The target is a GCN5-related N-acetyltransferase, one of a family of enzymes that move an acetyl group from acetyl-CoA onto an amine. The binder is a nanobody, numbered sequentially along the chain.

The site poses a mixed chemical problem. A strand (S18, S19, F20, V21, K22) and a helix (L57, K60, L61, Q64, L65, Y68) offer greasy patches broken up by polar groups and two lysines. Around them lie an acidic loop (D23, E24, D26) and a second loop running from D51 to G56. A binder has to cover the grease while matching charges of both signs. The structures and binding outcomes described here are all computed, from predicted interfaces, and none has been measured.

Target sequence: MNGFNERHTGAVYRETISSFVKDEDDKTVDGILGEIKWGWLYIEGLWIADDVRGSGLGAKLLQQLEAYALSKGVSNVRLETTSFQALDFYVKQGYTVFGQLPDMPPTFTSYFLKKQTGI

Starting nanobody: QVQLQESGGGLVQAGGSLRLSCAASGRTDSIDIMGWFRQAPGKEREFVAAVIWSDGKTYNADSVKGRFTISRDNAKNTVSLQMNSLKPEDTAVYYCAALVPTDDVFELYKYWGQGTQVTVSS

Predicted complex (target, then binder):
């Protein structure tokens, strides 16, 4: 698929980007993972330990990836989630829901969110 | 390495006030977040309050909103927690924490203080 896309869309910039938080034992305890592809930042995951939820750490990690993508000329960010708690978090970070699919997976609703940075 | 030292804990009557302080030393020129957490006996550690160093934005747990105020002193790499209208359920060991990047700004370390006891009696 990647080779096909390169031939039809031209040179495709791709970069996996992440930010990880380690404790004093050098163990990863929180983090965010994303990918720049086709001019968009896709947030693949955000993991925040229960004892630090609500502390601003998630927002900081998200803003860090958004700022990095923007420095590469990428101002469009997207993600999807089936979690209402994550939905509320991203809406507070300036994301808007632009779609949803019921039963994706079965018995769950997938929400699709986007944000334009750098404005 | 970053070291954190809490101070200001103690015994106080319900309805009273305490002010905690935390000083960061060592490699502190790029602190991202400092904050306070607490752990009561037999319970998991929980978030209390935090400040984002770059813009001064603060966060508070719902259980302490309106009663506790976090503040920073950028020049001294310190954070303080003013605790008012204290209740017995605020009794816990209070820990200072800091989030500090390495030379790679995408690799961050979370540092913890030793803790200071706060006891609120009826």
């Amino acid at each position: 698929m990647n080779g096909f896309n390169e031939r039809h869309t031209g040179a495709v910039y791709r970069e996996t980007i992440s930010s990880f938080v380690k404790d004093e034992d050098d163990k990863t305890v929180d983090g965010i993972l994303g990918e720049i592809k086709w001019g968009w930042l896709y947030i693949e995951g955000l993991w925040i330990a229960d004892d630090v939820r609500g502390s601003g750490l998630g927002a900081k990690l998200l803003q860090q990836l958004e700022a990095y993508a923007l420095s590469k000329g990428v101002s469009n960010v997207r993600l999807e989630t089936t979690s209402f708690q994550a939905l509320d978090f991203y809406v507070k970070q300036g994301y808007t829901v632009f779609g949803q699919l019921p039963d994706m997976p079965p018995t769950f609703t997938s929400y699709f969110l986007k944000k334009q940075t750098g404005i | 390495q970053v070291q954190l030292q809490e101070s200001g804990g103690g015994l106080v009557q319900a309805g009273g006030s305490l002010r905690l302080s935390c000083a960061a030393s060592g490699r502190t020129d790029s602190i991202d977040i400092m904050g306070w957490f607490r752990q009561a006996p037999g319970k998991e550690r929980e978030f209390v309050a935090a400040v984002i160093w770059s813009d001064g934005k603060t966060y508070n747990a719902d259980s302490v909103k309106g009663r506790f105020t976090i503040s920073r002193d950028n020049a001294k790499n310190t954070v303080s927690l003013q605790m008012n209208s204290l209740k017995p359920e605020d009794t816990a060991v209070y820990y200072c924490a800091a989030l500090v990047p390495t030379d790679d700004v995408f690799e961050l370390y979370k540092y913890w203080g030793q803790g200071t006891q706060v006891t609120v009696s009826s």

The model does not place this starting nanobody reliably on the target, so its contacts cannot be read. It serves as the first current lead.

## Mutant 1: Y59→L/L108→R/Y111→F

Y59 sits in CDR2; L108 and Y111 sit in CDR3. What the old residues touch is unknown. The swaps remove two tyrosine hydroxyls and put a positive charge in place of a greasy leucine.

The triple mutant is less likely to bind, by the model, and the current lead stays. No reliable contacts emerge, so the result cannot be explained or assigned to any one swap.

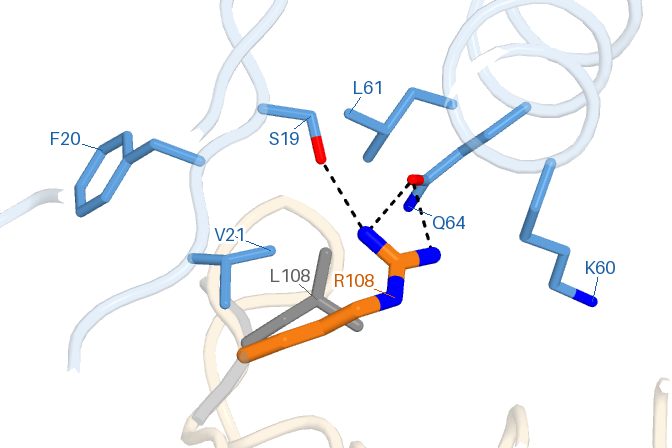
Close-up of L108→R, with the old side chain in gray, the new one in orange and the target's S19, F20, V21, K60, L61 and Q64 in blue. In every panel, a dashed line is a polar contact in that particular model; the discussion ignores those that don't recur across predictions.

## Mutant 2: L99→W/F106→L/K110→R

All three positions are in CDR3, and again the old contacts are unknown. One swap enlarges a greasy side chain, one trims an aromatic to leucine, and one exchanges lysine for arginine, keeping the positive charge.

Predicted affinity increases, and this mutant becomes the current lead. Its contacts can now be read. W99 covers the target's V21 and L57. L106 lies against S18, S19, Q64 and Y68, while its backbone hydrogen-bonds to S19 and pairs with the backbone of F20. R110 pairs backbone to backbone with K22 and touches V29. The greasy contacts plausibly help, but the three swaps cannot be separated.

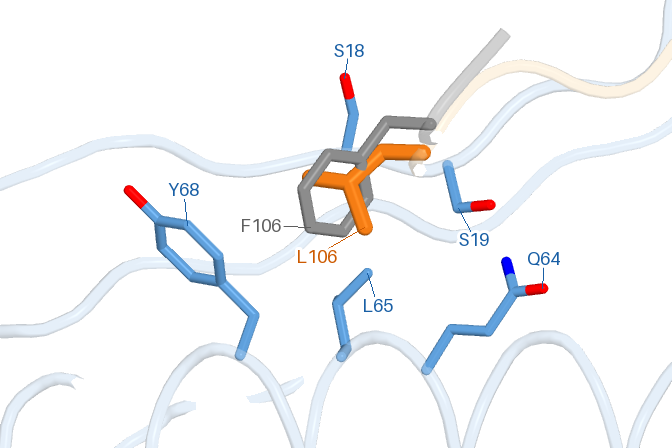
Close-up of F106→L beside the target's S18, S19, Q64, L65 and Y68.

## Mutant 3: L106→V

L106 of the binder nestles among the target's S18, S19, Q64 and Y68, with backbone hydrogen bonds to S19 and F20. Valine is also greasy, but smaller.

The mutant is less likely to bind, by the model, so the current lead stays. The contacts around V106 are no longer reliably modelled. A likely reason is that the smaller side chain fills less of this patch.

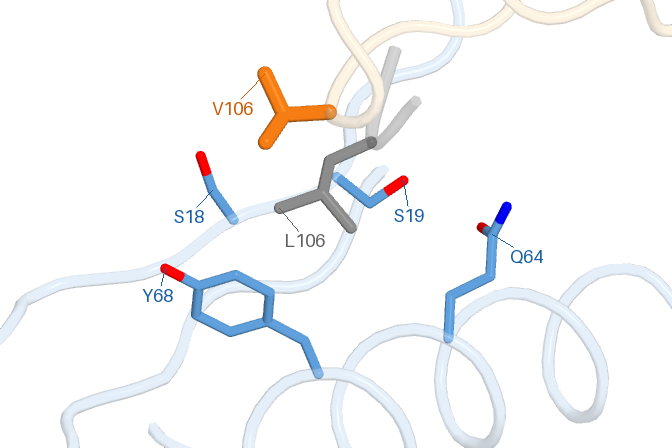
Close-up of L106→V beside the target's S18, S19, Q64 and Y68.

## Mutant 4: I33→F/A50→V/R110→N

In CDR1, I33 touches the target's L57 and K60. In CDR2, A50 touches S55. In CDR3, R110 touches V29 and pairs through its backbone with K22. The swaps enlarge the first two side chains and remove the charge of the third.

Predicted affinity drops sharply, and the current lead is kept. No dependable interface remains to inspect. Added bulk or the missing charge could each be responsible, and this mutant cannot tell them apart.

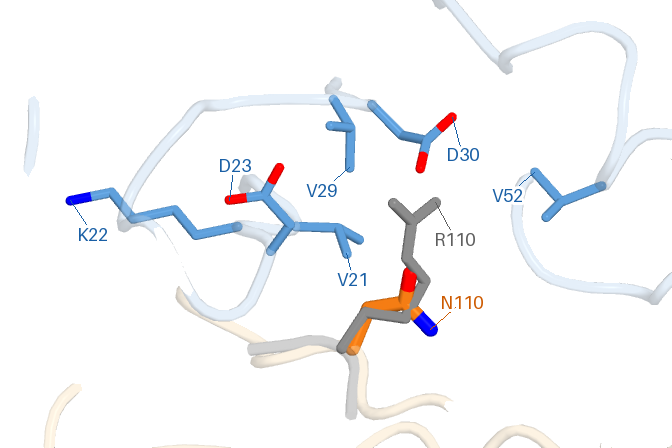
Close-up of R110→N beside the target's V21, K22, D23, V29, D30 and V52.

## Mutant 5: D32→Y

D32, in CDR1, forms a salt bridge with the target's K60. Tyrosine is larger and carries no charge.

By the model, this mutant is far less likely to bind, and the current lead remains. Its pose is too uncertain to show new contacts. Losing the negative charge opposite a lysine is a probable cause.

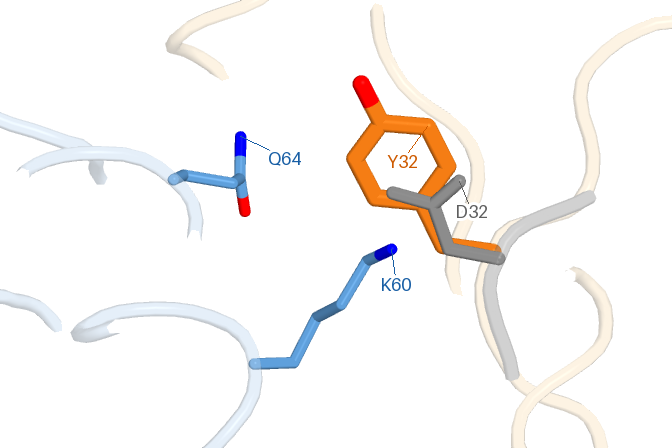
Close-up of D32→Y beside the target's K60 and Q64.

## Mutant 6: Y109→F

Y109, in CDR3, lies against the target's K22 and hydrogen-bonds to D26. Phenylalanine keeps the ring but lacks the hydroxyl.

Predicted affinity falls steeply; the current lead is unchanged. The interface is no longer placed with confidence. Phenylalanine's side chain cannot hydrogen-bond to D26, which probably matters beside so acidic a loop.

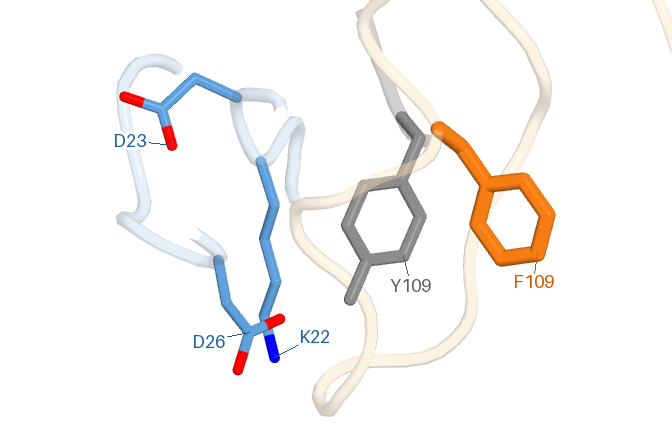
Close-up of Y109→F, laid onto the earlier design's pose, beside the target's K22, D23 and D26.

## Mutant 7: I52→D

I52, in CDR2, rests on the target's G56. The swap replaces a greasy side chain with a smaller, negatively charged one.

The mutant is far more likely to bind, by the model, and becomes the current lead. D52 forms a salt bridge with the target's K60, and the binder's S54 adds a hydrogen bond to the same lysine. D32 gives up its own salt bridge there, though it still touches K60. One charge pair has therefore replaced another, and the contacts alone do not account for so large a gain.

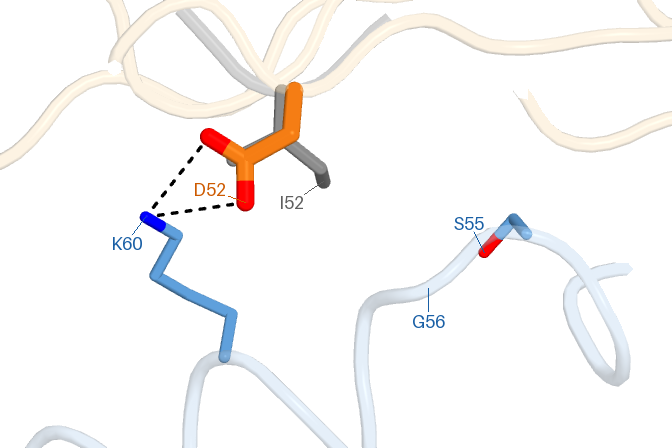
Close-up of I52→D beside the target's S55, G56 and K60.

## Mutant 8: W99→L

W99, in CDR3, covers the target's V21, V52 and L57. Leucine is greasy too, but much smaller.

Predicted affinity decreases, so the current lead stands. L99 still reaches V21 and L57 but loses V52, and the binder's I33 loses L57. There are gains elsewhere: L108 touches Q64, while R110 touches V52 and forms a salt bridge with D30. They do not offset the loss in the prediction, perhaps because leucine covers less greasy surface.

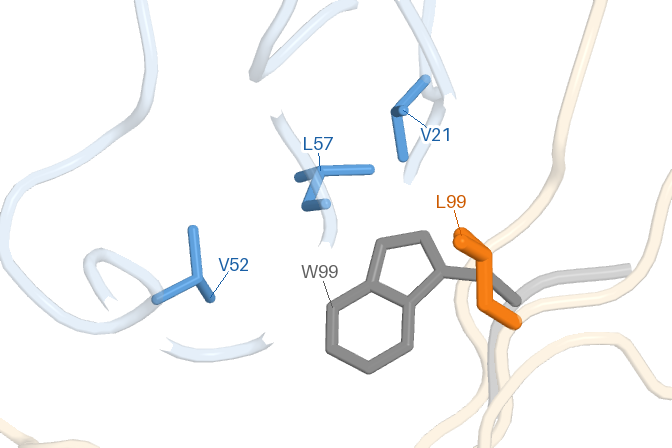
Close-up of W99→L beside the target's V21, V52 and L57.

## Mutant 9: L108→W

L108, in CDR3, touches the target's V21, and its backbone pairs with those of F20 and K22. Tryptophan adds a large aromatic surface and one polar group.

Predicted affinity barely moves, and the current lead is retained. W108 keeps the backbone pairing, spreads onto K60, L61 and Q64, and hydrogen-bonds to S19 and Q64. More contact does not bring a better prediction here, and the contacts do not show why.

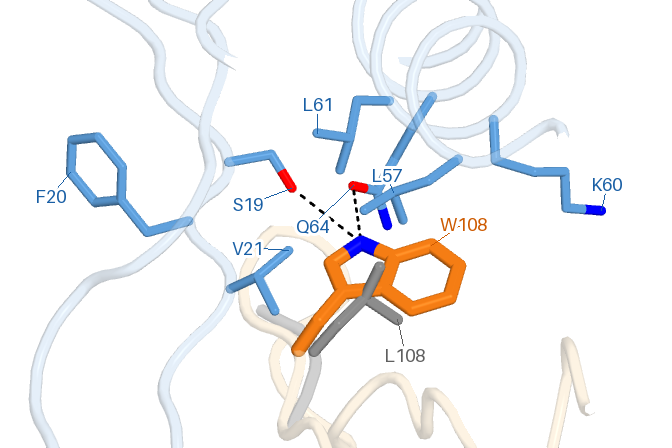
Close-up of L108→W beside the target's S19, F20, V21, L57, K60, L61 and Q64.

## Mutant 10: Y59→S/E107→W/Y109→E

Y59 touches the target's S55 and G56. E107 forms a salt bridge with K22. Y109 touches K22 and hydrogen-bonds to D26. The swaps shrink the first side chain, make the second aromatic and give the third a negative charge.

This mutant is less likely to bind, by the model, and does not displace the current lead. S59 has only a slight contact with G54, and E109 only a slight one with K22. W107 lies on F20 and K22. A negative charge at 109 is a poor match for D26, but the three effects cannot be separated.

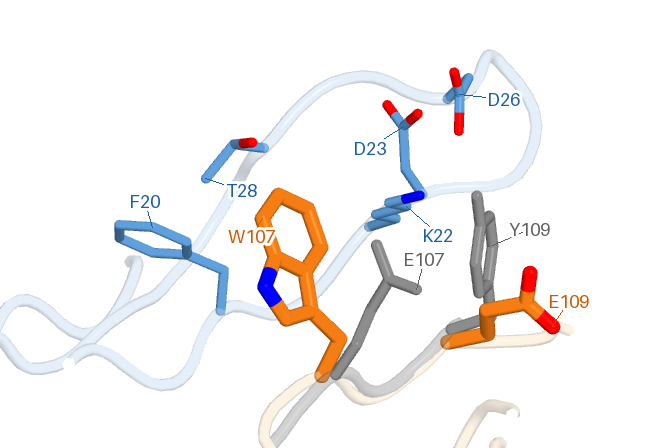
Close-up of E107→W and Y109→E beside the target's F20, K22, D23, D26 and T28.

## Mutant 11: L108→F

The same leucine, touching V21 and paired through its backbone with F20 and K22, now gives way to phenylalanine, an aromatic with no polar group.

Predicted affinity drops sharply, and the current lead stays in place. F108 keeps the backbone pairing and reaches K60, L61 and Q64, much as tryptophan does, but makes no side-chain hydrogen bonds. The binder's L106 also loses Y68. Perhaps bulk is tolerated here only when polar contacts accompany it.

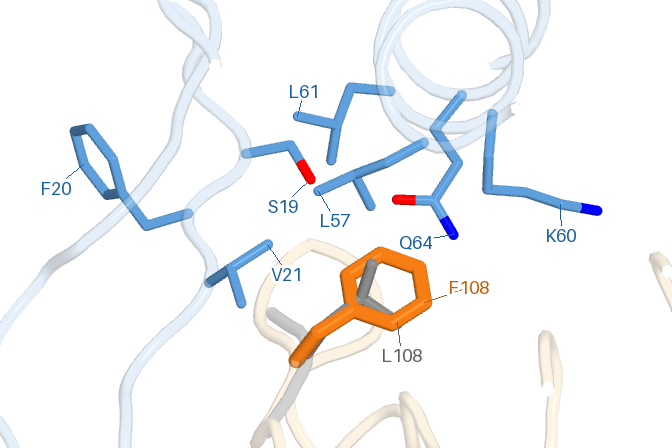
Close-up of L108→F beside the target's S19, F20, V21, L57, K60, L61 and Q64.

## Mutant 12: Y109→R

Y109 still touches the target's K22 and hydrogen-bonds to D26. Arginine brings a positive charge to the acidic loop, but also places it near a lysine.

The mutant is more likely to bind, by the model, and becomes the current lead. R109 forms a salt bridge with D26. In exchange, the binder's E107 loses its salt bridge with K22, and Y111 loses its contact with E24. The match of opposite charges at D26 probably outweighs these losses.

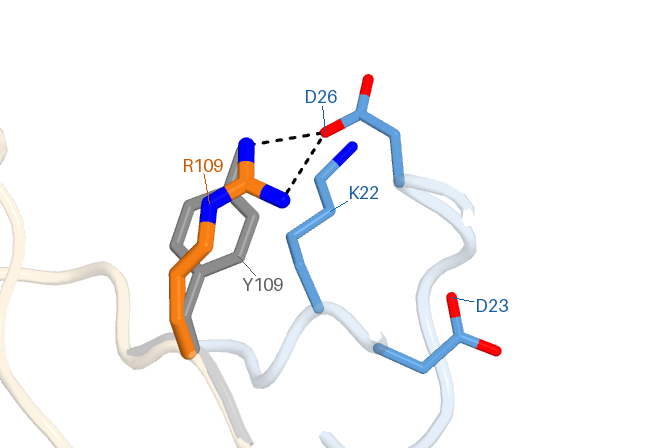
Close-up of Y109→R beside the target's K22, D23 and D26.

## Mutant 13: R110→F

R110 forms a salt bridge with the target's E24 and pairs through its backbone with K22. Phenylalanine replaces the charge with an aromatic ring.

By the model, binding becomes far less likely, and the current lead holds. The backbone pairing survives, but the salt bridge is gone. Farther off, the binder's F37 loses D51 and W112 loses V52, while Y111 gains E24. Loss of positive charge near acidic residues is a reasonable explanation.

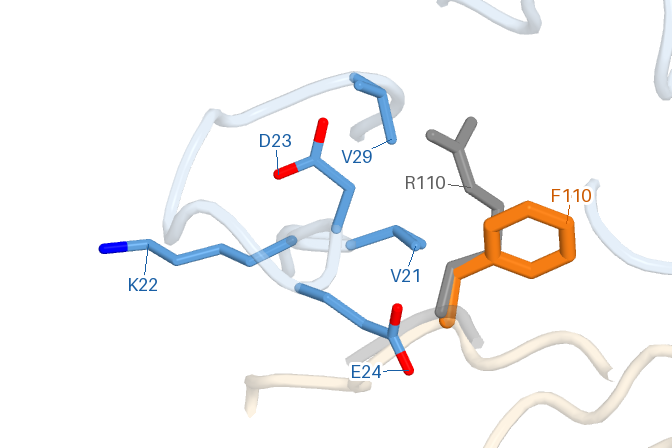
Close-up of R110→F beside the target's V21, K22, D23, E24 and V29.

## Mutant 14: D52→A

D52 holds a salt bridge with the target's K60. Alanine is small and uncharged.

Predicted affinity is essentially unchanged, and the current lead is kept. A52 has no lasting contact with the target, but the binder's D32 takes up the salt bridge with K60. The nearby acid probably compensates.

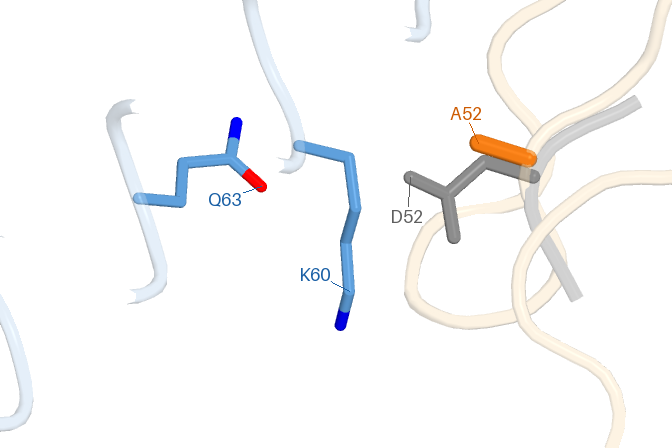
Close-up of D52→A beside the target's K60 and Q63.

## Mutant 15: L106→M

L106 still lies against S18, S19, Q64 and Y68, with its backbone bonded to S19 and F20. Methionine is greasy and similar in size, but more flexible.

The prediction comes out level, so the current lead stays. M106 keeps both backbone interactions and touches S19, Q64 and L65. Its similar size and greasiness probably explain the tie.

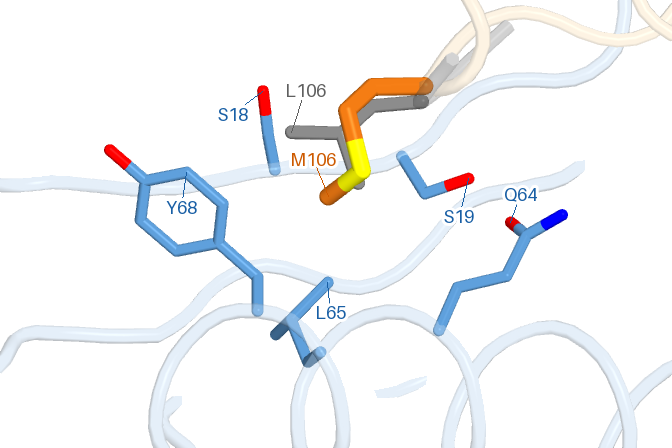
Close-up of L106→M beside the target's S18, S19, Q64, L65 and Y68.

## Mutant 16: A50→Y

A50 makes a small contact with the target's S55. Tyrosine adds a large ring and a hydroxyl.

Predicted affinity falls heavily, and the current lead is not replaced. Y50 does gain local contacts, touching S55 and G56 and hydrogen-bonding to the backbone of S55. Its neighbors lose theirs, however: I33 leaves L57, R45 loses its salt bridge with D51, and Y59 leaves S55. The added bulk probably disturbs the surrounding fit.

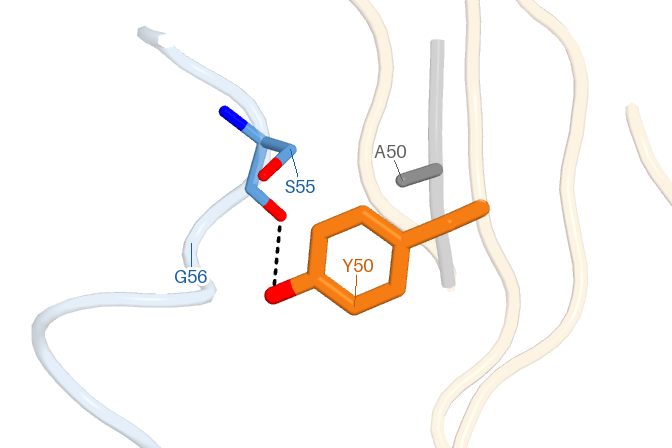
Close-up of A50→Y beside the target's S55 and G56.

## Mutant 17: Y59→N

Y59 touches the target's S55 and G56. Asparagine is smaller and polar, with no ring.

Predicted affinity increases, and this mutant becomes the current lead. N59 makes only glancing contact with G54, S55 and G56. Elsewhere, the binder's Y111 gains E24 and E107 loses K22. These modest shifts do not clearly explain the gain.

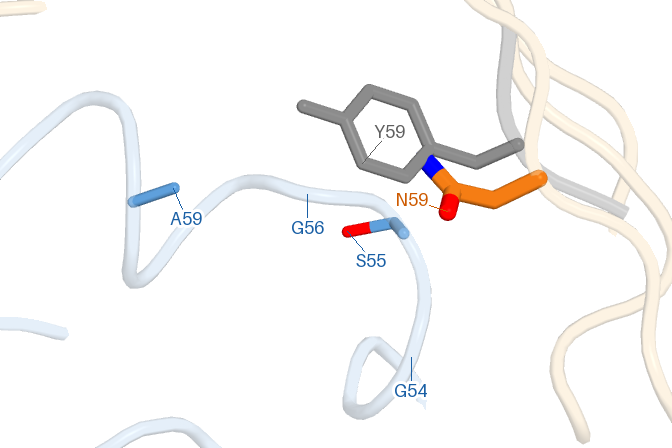
Close-up of Y59→N beside the target's G54, S55, G56 and A59.

## Mutant 18: R110→L

In the current lead, R110's listed contact is its backbone pairing with K22. Leucine keeps some length but has no charge.

The mutant is far less likely to bind, by the model, and the current lead remains. The backbone pairing is intact, so it cannot account for the drop. The binder's D32 gains a hydrogen bond to Q64, and E107 trades F20 for K22. The missing positive charge near the acidic loop is again a plausible cause.

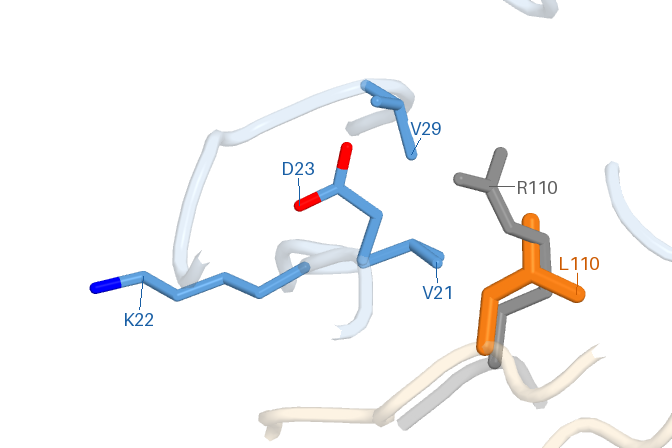
Close-up of R110→L beside the target's V21, K22, D23 and V29.

## The best design

The best design overall is the Y59→N mutant, which also carries L99→W, F106→L, K110→R, I52→D and Y109→R. By the model, it is far more likely to bind than the starting nanobody.

Final nanobody: QVQLQESGGGLVQAGGSLRLSCAASGRTDSIDIMGWFRQAPGKEREFVAAVDWSDGKTNNADSVKGRFTISRDNAKNTVSLQMNSLKPEDTAVYYCAAWVPTDDVLELRRYWGQGTQVTVSS

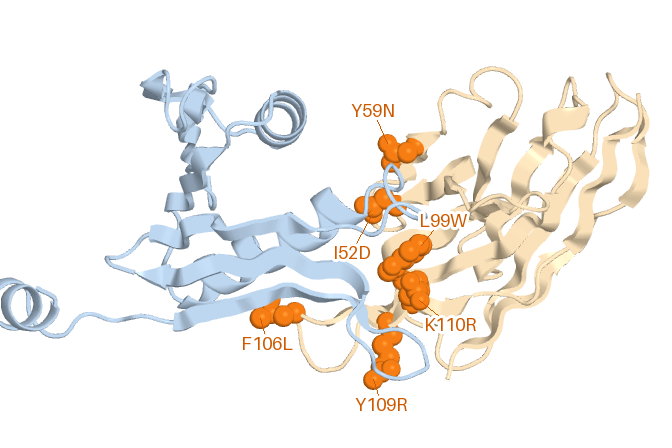
The whole final complex, with the target in pale blue, the binder in pale orange and the side chains that differ from the start as orange spheres.

## What this target wants from a binder

The predictions favor a greasy CDR3 core edged with well-placed charges. Position 99 favors a broad aromatic: tryptophan covers V21, V52 and L57 better than leucine. Position 106 wants a greasy side chain of leucine or methionine size, since valine does worse. At 108, leucine suffices; tryptophan only equals it, and phenylalanine is best avoided.

Toward the acidic loop, the predictions favor positive charge. Arginine at 109 pairs with D26, whereas phenylalanine does much worse. Glutamate also appears in a poorer mutant, though alongside other swaps. Arginine at 110 should stay: phenylalanine and leucine each cost a great deal, even with the backbone pairing to K22 intact.

Near K60, the binder wants negative charge, and D32 is the acid to protect from tyrosine. At 52, aspartate and alanine both serve, so the large gain over isoleucine may owe as much to removing a greasy side chain as to adding a charge.

Beside the loop at G54 to G56, small is safer. Alanine at 50 should not become tyrosine, and valine there appears only in a failed combination. Asparagine at 59 is favored over tyrosine, for reasons the contacts leave open; leucine and serine there were tried only with other swaps. The broader caution is that extra contacts at one position do not guarantee a better prediction if neighboring contacts are lost.